Substitutions in a minibinder against a Neomicrococcus cupin

The target is a cupin from Neomicrococcus.

Target sequence: MTKQSQEQVDRYIALMERQTSEGPTKHAVHELVRDGQLSQLLVYLAEGGQLSDHPKPPAAALQVLRGTITVAWTGENGVAQQEEIATGDLFVLPNAVHNVSPLGGAACFLLTRVVA

Starting binder sequence: MSQRERIKAKMVRMLKTDPDFKGGVEKVRANPKDFEYLVPDLTNDFYAMERGISKAELREIAKEAVRQVLAD

Every structure and every verdict on binding here comes from computation, not measurement.

Mutant 1 makes the substitutions Asp34Leu, Pro40Ile and Asp45Glu in the binder's third helix. Asp34 grazes target Pro24, Pro40 has no lasting contact, and Asp45 hydrogen-bonds to target His27. So, this mutant versus the starting design: it is predicted to bind far tighter. Glu45 keeps the His27 bond and adds one to target His54, which binder Met14 no longer touches. Leu34 only brushes the target and Ile40 makes no stable contact. Glutamate's longer reach may help, as may removing a helix-disrupting proline. All three substitutions carry forward.

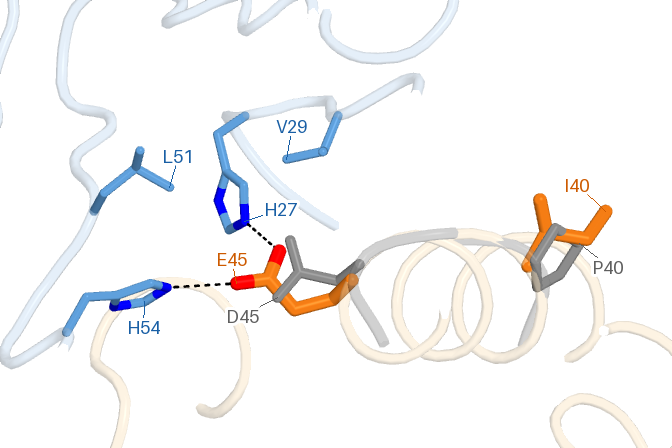
Asp45Glu and Pro40Ile with target His27, Val29 and His54, showing old side chains in gray, new ones in orange and target residues in blue. Here and below, any dashes link polar atoms that lie close in one sampled model; the discussion ignores those that don't recur across predictions.

Mutant 2 combines Phe21Met, Leu38Lys and Asn44Tyr. Phe21, in a binder loop, rests against target Thr25 and His27. In the third helix, Leu38 lies against target Pro24, and Asn44 skims target Gln19 and Val29. Under these substitutions, predicted binding is far worse. No reliable binding geometry emerges. Losing an aromatic ring and putting a charge beside Pro24 could each spoil a nonpolar contact.

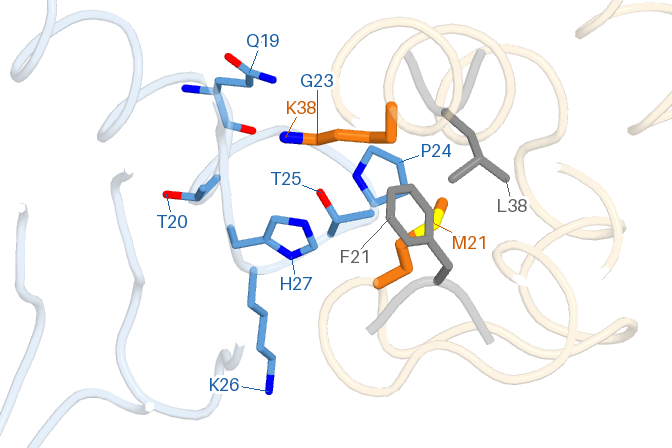
Leu38Lys and Phe21Met, overlaid on the earlier pose, with target Pro24, Thr25 and His27.

Mutant 3 carries Tyr47Leu, Ala48Arg and Arg51His, around the end of the third helix. Tyr47 leans on target Arg34 and bonds to it through the binder backbone. Ala48 touches target Leu41 and makes a backbone hydrogen bond to target Arg113. Arg51 forms a salt bridge with target Glu31, though it lies against target Arg34 and near Arg113, both also positive. In this binder, the combination is predicted to reduce binding sharply. Arg48 reaches target Leu51, His54 and Leu111, but the Glu31 bridge and Tyr47's hold on Arg34 vanish, and binder Asp20 loosens from target His27. The added contacts apparently cannot replace those lost.

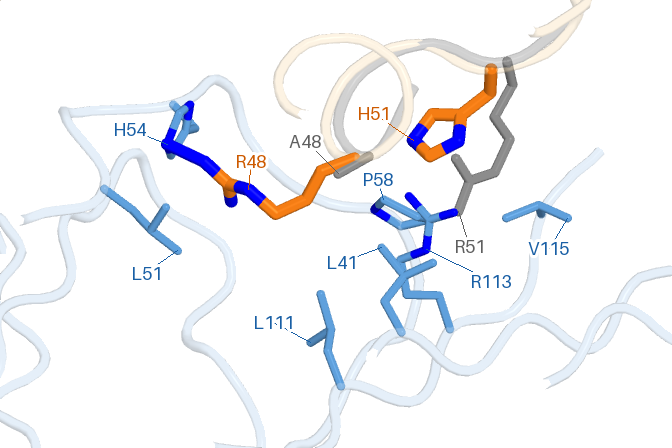
Ala48Arg and Arg51His with target Leu41, His54, Arg113 and Val115, the old binder overlaid on the new pose.

Mutant 4 tries Phe21Leu, Glu45Met and Arg51Lys, at the binder's contacts with target Thr25, His27, His54 and Glu31. So, the mutant versus the best design so far: it is predicted to bind more weakly. Leu21 keeps only His27, Met45 makes neither histidine hydrogen bond, and Lys51 bonds to the backbone of target Ala116 instead of pairing with Glu31. Positive charge alone may not reproduce what arginine's broad guanidinium group does.

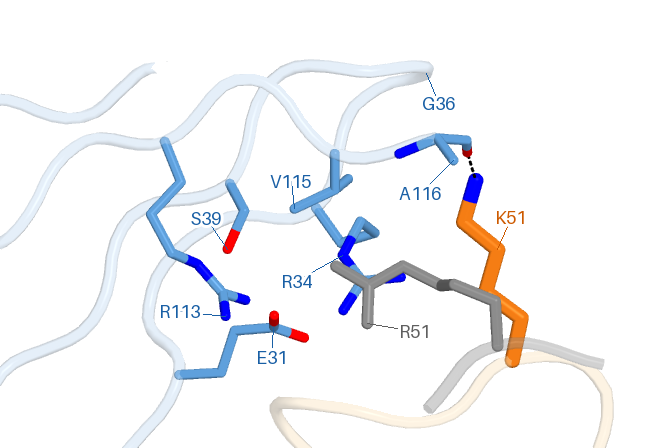
Arg51Lys with target Glu31, Arg34 and Ala116.

Mutant 5 introduces Asp18Phe, Ala48Glu and Glu50Gln. The loop residues Asp18 and Glu50 lightly touch target Ser52 and Arg34 respectively, while Ala48 sits against target Leu41. Under this set, computed binding is much worse. Phe18 settles against Ser52, and Glu48 keeps alanine's contacts while adding a salt bridge to target Arg113. These contacts do not explain the drop, though position 48 may have little room.

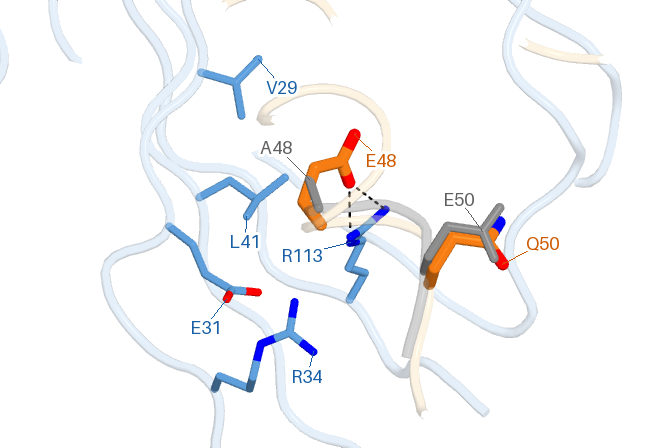
Ala48Glu and Glu50Gln with target Arg34, Leu41 and Arg113.

Mutant 6 brings together Glu45Phe, Tyr47Leu and Arg51Lys. The original side chains engage target His27 and His54, Arg34, and Glu31, in that order. In this binder, the substitutions are expected to reduce binding greatly. The complex cannot be modelled with confidence, perhaps because several neighboring anchors change at once.

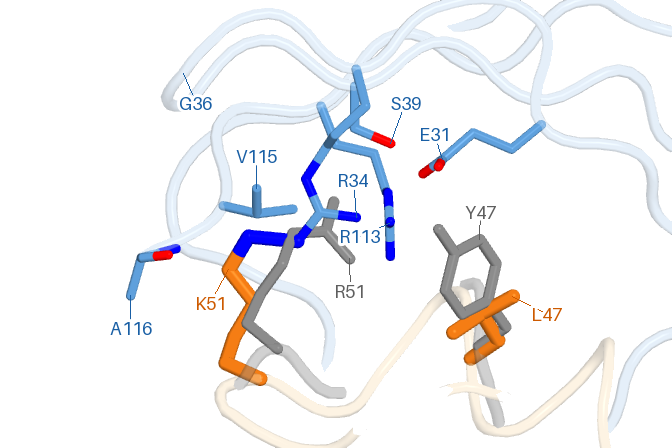
Arg51Lys and Tyr47Leu with target Glu31, Arg34 and Arg113.

Mutant 7 has Pro19Ala, Glu45Lys and Arg51Glu. Loop residue Pro19 brushes target Gln50 and Ser52, and the other substitutions reverse the charges facing the target's histidines and Glu31. So, against the best design so far: the mutant is predicted to bind less tightly. The binder shifts. Lys45 bonds to target His54 and the Ser52 backbone, but Ala19 and Glu51 find no lasting partner. Glu31 may repel Glu51, despite the target arginines nearby.

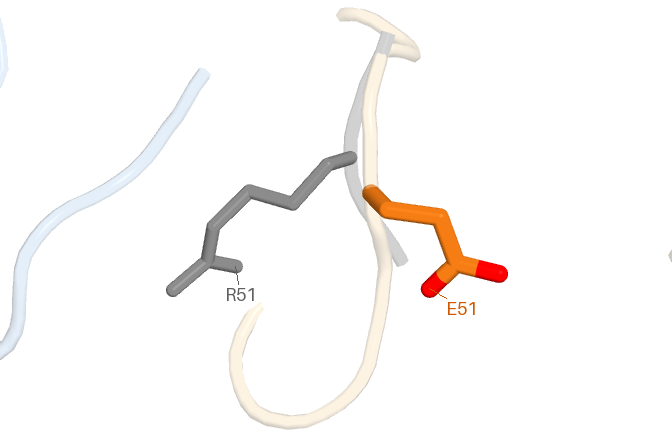
Arg51Glu, the old binder overlaid on the new pose, with no target residue near enough to draw.

Mutant 8 consists of Asp20Ile, Glu45Ile and Tyr47Ala. Loop residue Asp20 hydrogen-bonds to target His27 and to the backbone of Lys26 and His27. Glu45 also bonds to His27, and Tyr47 meets target Arg34. Under these changes, predicted binding is far poorer. No dependable pose is found. Isoleucine side chains cannot hydrogen-bond, so the polar network around His27 is probably lost.

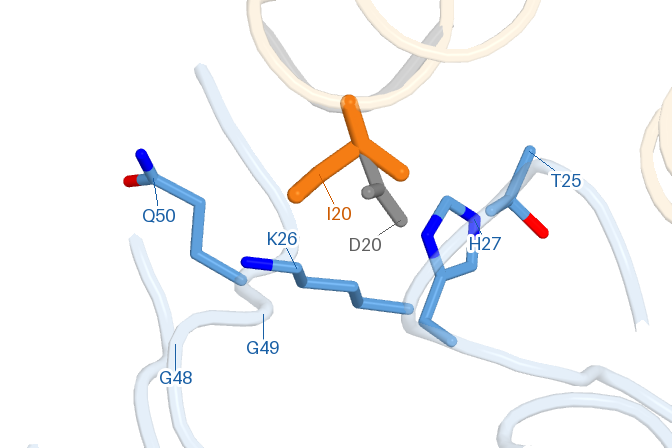
Asp20Ile, overlaid on the earlier pose, with target Thr25, Lys26 and His27.

Mutant 9 tests Lys27Ser, Tyr47Asn and Arg51Gln. Lys27, in the binder's second helix, touches target Pro24. Tyr47 and Arg51 both lie against target Arg34. In this binder, the set reduces predicted binding. Ser27 still meets Pro24 and Asn47 keeps the backbone bond to Arg34, but the ring contact and the bridge to target Glu31 are gone. This suggests that the side chains matter here as well as the backbone.

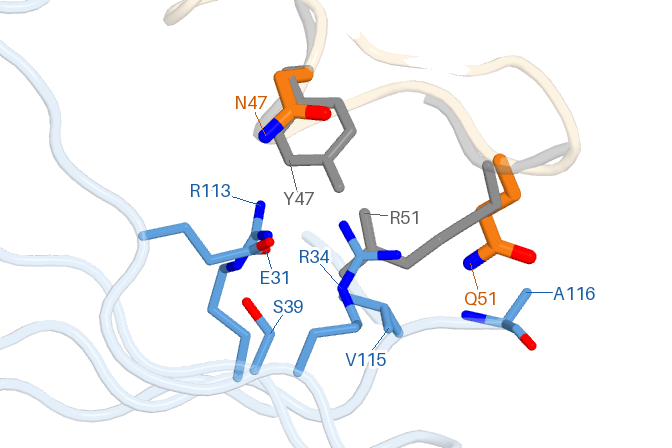
Arg51Gln and Tyr47Asn with target Glu31, Arg34 and Arg113.

Mutant 10 joins Pro19Asp, Ala48Gln and Arg51Asp, replacing residues beside target Gln50, Leu41 and Glu31 respectively. So, this mutant versus the best design so far: its modelled binding is far weaker. Asp19 touches Gln50 and Gln48 retains alanine's contacts, but Asp51 merely grazes target Ala116, and binder Tyr47 lets go of target Arg34. The end of the helix seems to lose its seating.

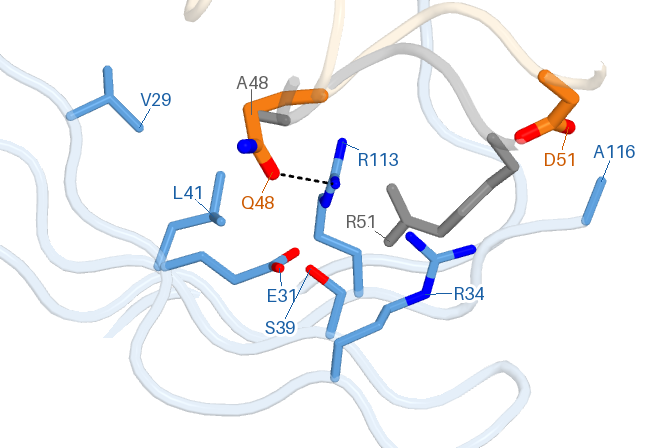
Ala48Gln and Arg51Asp with target Glu31, Arg34, Leu41 and Arg113.

Mutant 11 applies Lys27Arg, Leu34Phe and Ala48Phe. Lys27 touches target Pro24, Leu34 skims target Glu22 and Pro24, and Ala48 meets target Leu41. Under these larger side chains, expected binding is much worse. Arg27 and Phe34 both reach target Gly23, and Phe48 spreads onto target Val29 and Glu31, while binder Arg51 loses its salt bridge. The ring at 48 may crowd Arg51 away from Glu31.

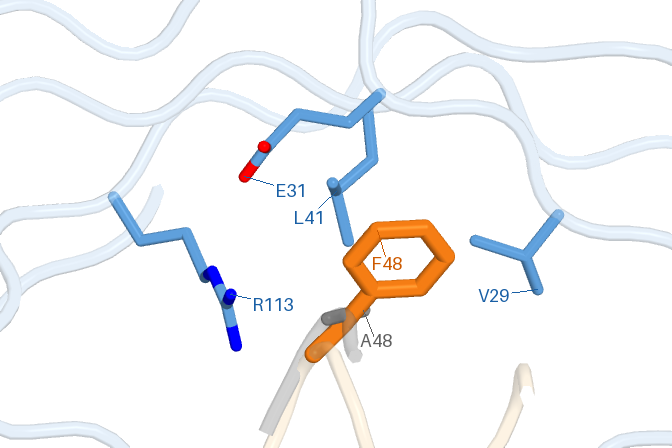
Ala48Phe with target Val29, Glu31, Leu41 and Arg113.

Mutant 12 makes Gly24Ala, Lys27Glu and Asn44Asp. Gly24, in the second helix, barely reaches target Pro24, which Lys27 also touches. Asn44 lies loosely by target Gln19 and Val29. In this binder, the substitutions are predicted to boost binding. Ala24 nestles against target Pro24 and Thr25, Glu27 keeps the Pro24 contact, and Asp44 hydrogen-bonds to Gln19. Binder Asp20 moves from target Lys26 toward Gly49 and Gln50. The new methyl group plausibly fills a gap and steadies the helix, though its share cannot be isolated. All three carry forward.

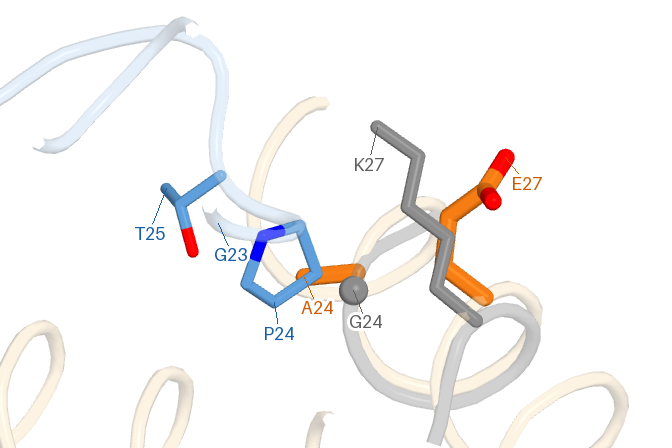
Lys27Glu and Gly24Ala with target Gly23, Pro24 and Thr25.

Mutant 13 contains Phe21Thr, Ala24Ile and Glu27Leu. Between them, the old residues cover target Pro24, Thr25 and His27. So, the mutant versus the best design so far: it is predicted to bind far more weakly. Thr21 loses stable contact, Ile24 keeps only Thr25, and Leu27 hardly reaches Pro24. Threonine is probably too small to replace the ring, and isoleucine may be too long for its space.

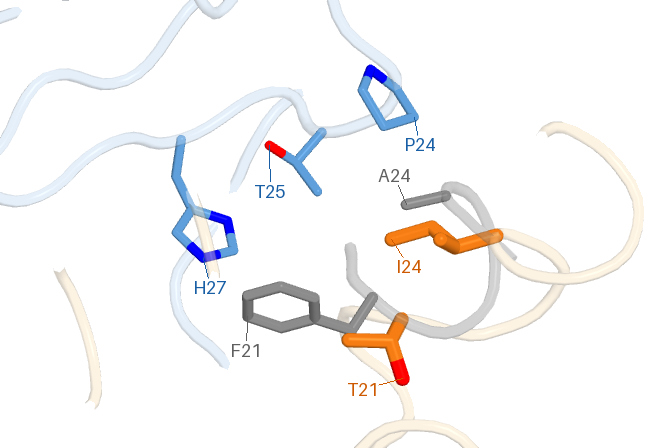
Ala24Ile and Phe21Thr with target Pro24, Thr25 and His27.

Mutant 14 carries Asp20Tyr, Tyr47Gln and Arg51Leu. Asp20 now bonds to target His27 and the Gln50 backbone, while Tyr47 and Arg51 hold target Arg34 and Glu31. Under this combination, computed binding is far worse. The binder has no trustworthy placement, possibly because both ends of the interface are disturbed together.

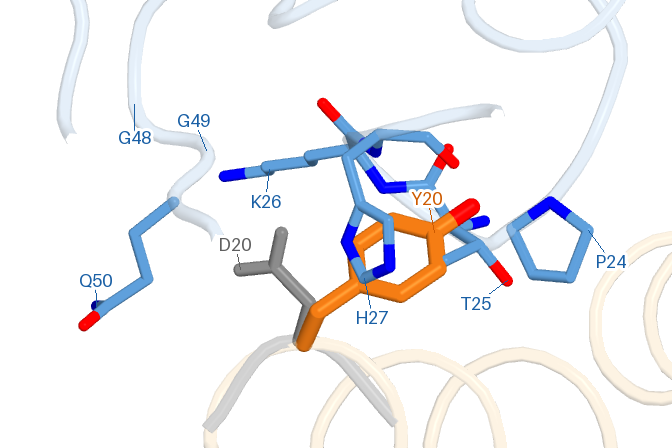
Asp20Tyr, overlaid on the earlier pose, with target His27, Gly49 and Gln50.

Mutant 15 combines Asp18Glu, Ala48Met and Arg51Asp. Asp18 lightly touches target His27, Ser52 and His54, Ala48 meets target Leu41 and Arg113, and Arg51 pairs with target Glu31. In this binder, the changes cut predicted binding steeply. Glu18 bonds to Ser52 and Asp51 forms a salt bridge with target Arg34. However, Met48 presses against target Val29 and Glu31 without the backbone bond to Arg113, and binder Tyr47 leaves Arg34. The new charge pair apparently does not make up for this rearrangement.

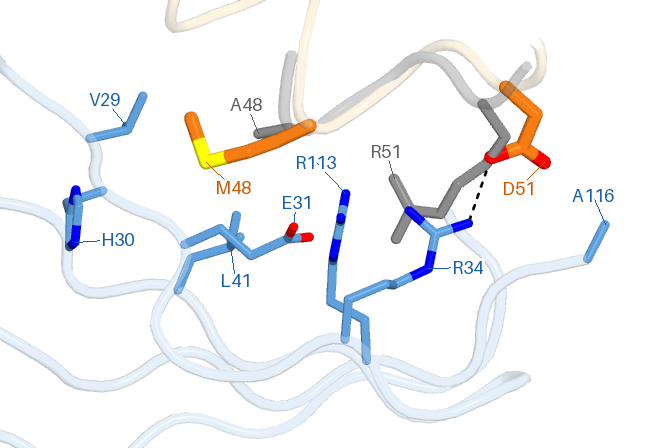
Ala48Met and Arg51Asp with target Glu31, Arg34, Leu41 and Arg113.

Mutant 16 introduces Lys10Leu, Ala24Val and Asp44Glu. Lys10, in the first helix, has no lasting target contact. Ala24 sits against target Pro24 and Thr25, and Asp44 bonds to target Gln19. So, this mutant versus the best design so far: it is predicted to bind tighter. Val24 keeps both contacts, Glu44 switches to target His30, and Leu10 stays off the interface. Binder Asp20 trades target His27 for hydrogen bonds to Ser52. Valine may fit more snugly, and glutamate's length may bring His30 within reach. All three carry forward.

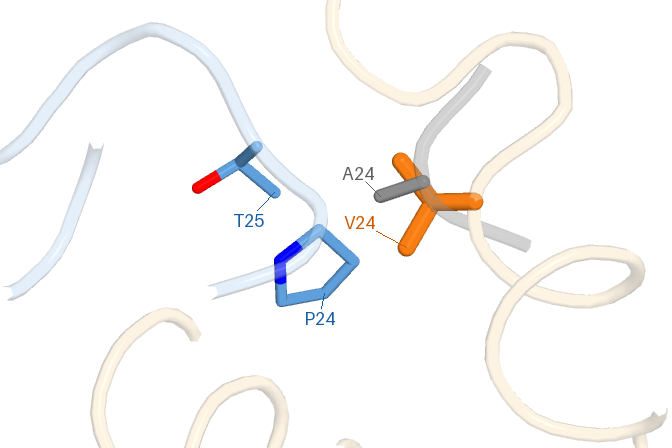
Ala24Val with target Pro24 and Thr25.

Mutant 17 tries Val24Ser, Tyr37Arg and Asp41Tyr. Val24 touches target Pro24 and Thr25. In the third helix, Tyr37 lies along target Glu22 and Gly23 and bonds to Glu22 and Gln19, while Asp41 bonds to target Gln19 and Thr25. Under these substitutions, predicted binding is much worse. No convincing complex forms. A bulky tyrosine at 41 probably cannot preserve aspartate's close hydrogen bonds, and the other changes remove nonpolar surface.

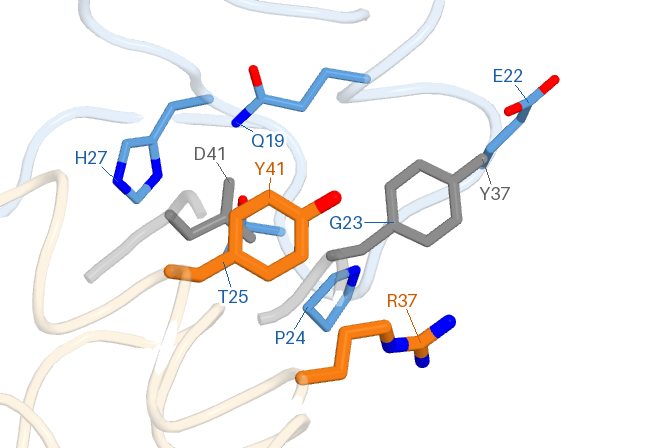
Asp41Tyr and Tyr37Arg with target Gln19, Glu22 and Thr25.

Mutant 18 has Asp20Ser, Val24Tyr and Leu38Val. Asp20 bonds to target Ser52, Val24 rests against target Pro24 and Thr25, and Leu38 now only skims that pair. In this binder, the set is expected to reduce binding greatly. Ser20 still bonds to Ser52, and Tyr24 adds bonds to target Lys26 and His27. Yet binder Phe21, Val28 and Leu34 lose contacts along target Gly23 to Thr25, suggesting that the large ring pries its neighbors away.

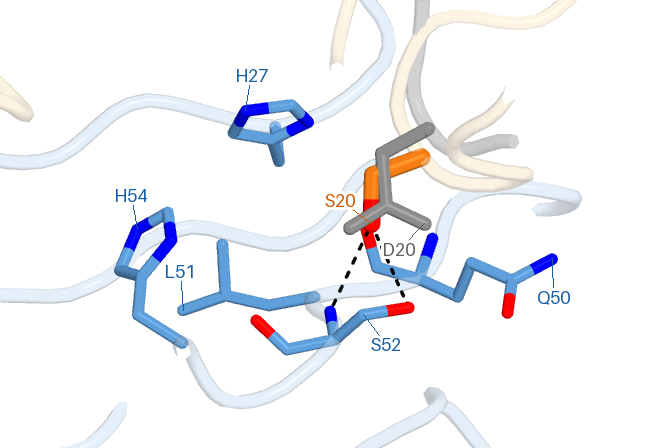
Asp20Ser with target Gln50, Leu51 and Ser52.

Mutant 19 makes Phe21Thr, Leu34Phe and Tyr37Arg. Phe21 touches target Thr25 and His27, Leu34 now lies against target Gly23 and Pro24, and Tyr37 engages target Gln19, Glu22 and Gly23. So, against the best design so far: the mutant is predicted to bind far less tightly. Its position on the target is uncertain. Losing the rings at 21 and 37 may leave this stretch of the target poorly gripped.

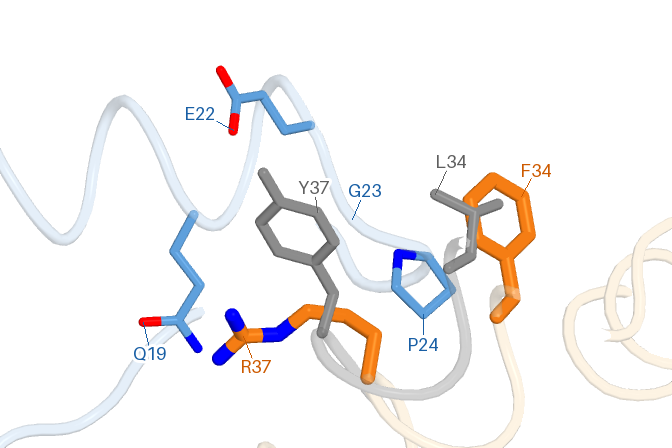
Tyr37Arg and Leu34Phe with target Glu22, Gly23 and Pro24.

The best design overall is mutant 16, with a confidently modelled interface and far better predicted binding than the start. It differs from the start by Lys10Leu, Gly24Val, Lys27Glu, Asp34Leu, Pro40Ile, Asn44Glu and Asp45Glu.

Final binder sequence: MSQRERIKALMVRMLKTDPDFKGVVEEVRANPKLFEYLVIDLTEEFYAMERGISKAELREIAKEAVRQVLAD

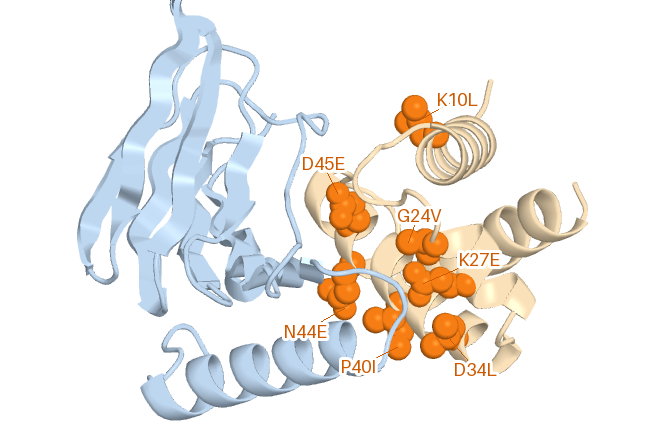
The final complex, with the target in pale blue, the binder in pale orange and the side chains that differ from the start as orange spheres.

Substitutions always come in groups here, so each position's preference is an inference. Along target Gly23 to His27, the predictions favor a close, largely nonpolar fit: an aromatic ring at binder position 21, alanine or valine at 24, and support from Val28 and Leu34. Around this patch they favor Tyr37 by target Glu22, and acidic hydrogen-bond acceptors: Asp20 by target Ser52, Asp41 by Gln19 and Thr25, and Glu44 by His30. Binder Glu45 arrives with a large predicted gain, although its histidine bonds are not among the final contacts.

Across the target's strands, the predictions favor binder Tyr47 against Arg34, a small Ala48 against Leu41 with its backbone bonded to Arg113, and Arg51 paired with Glu31 despite the positive charges nearby. They disfavor enlarging position 48, going beyond valine at 24, and replacing Asp20, Phe21, Tyr37, Tyr47 or Arg51, even when the replacement makes new contacts of its own.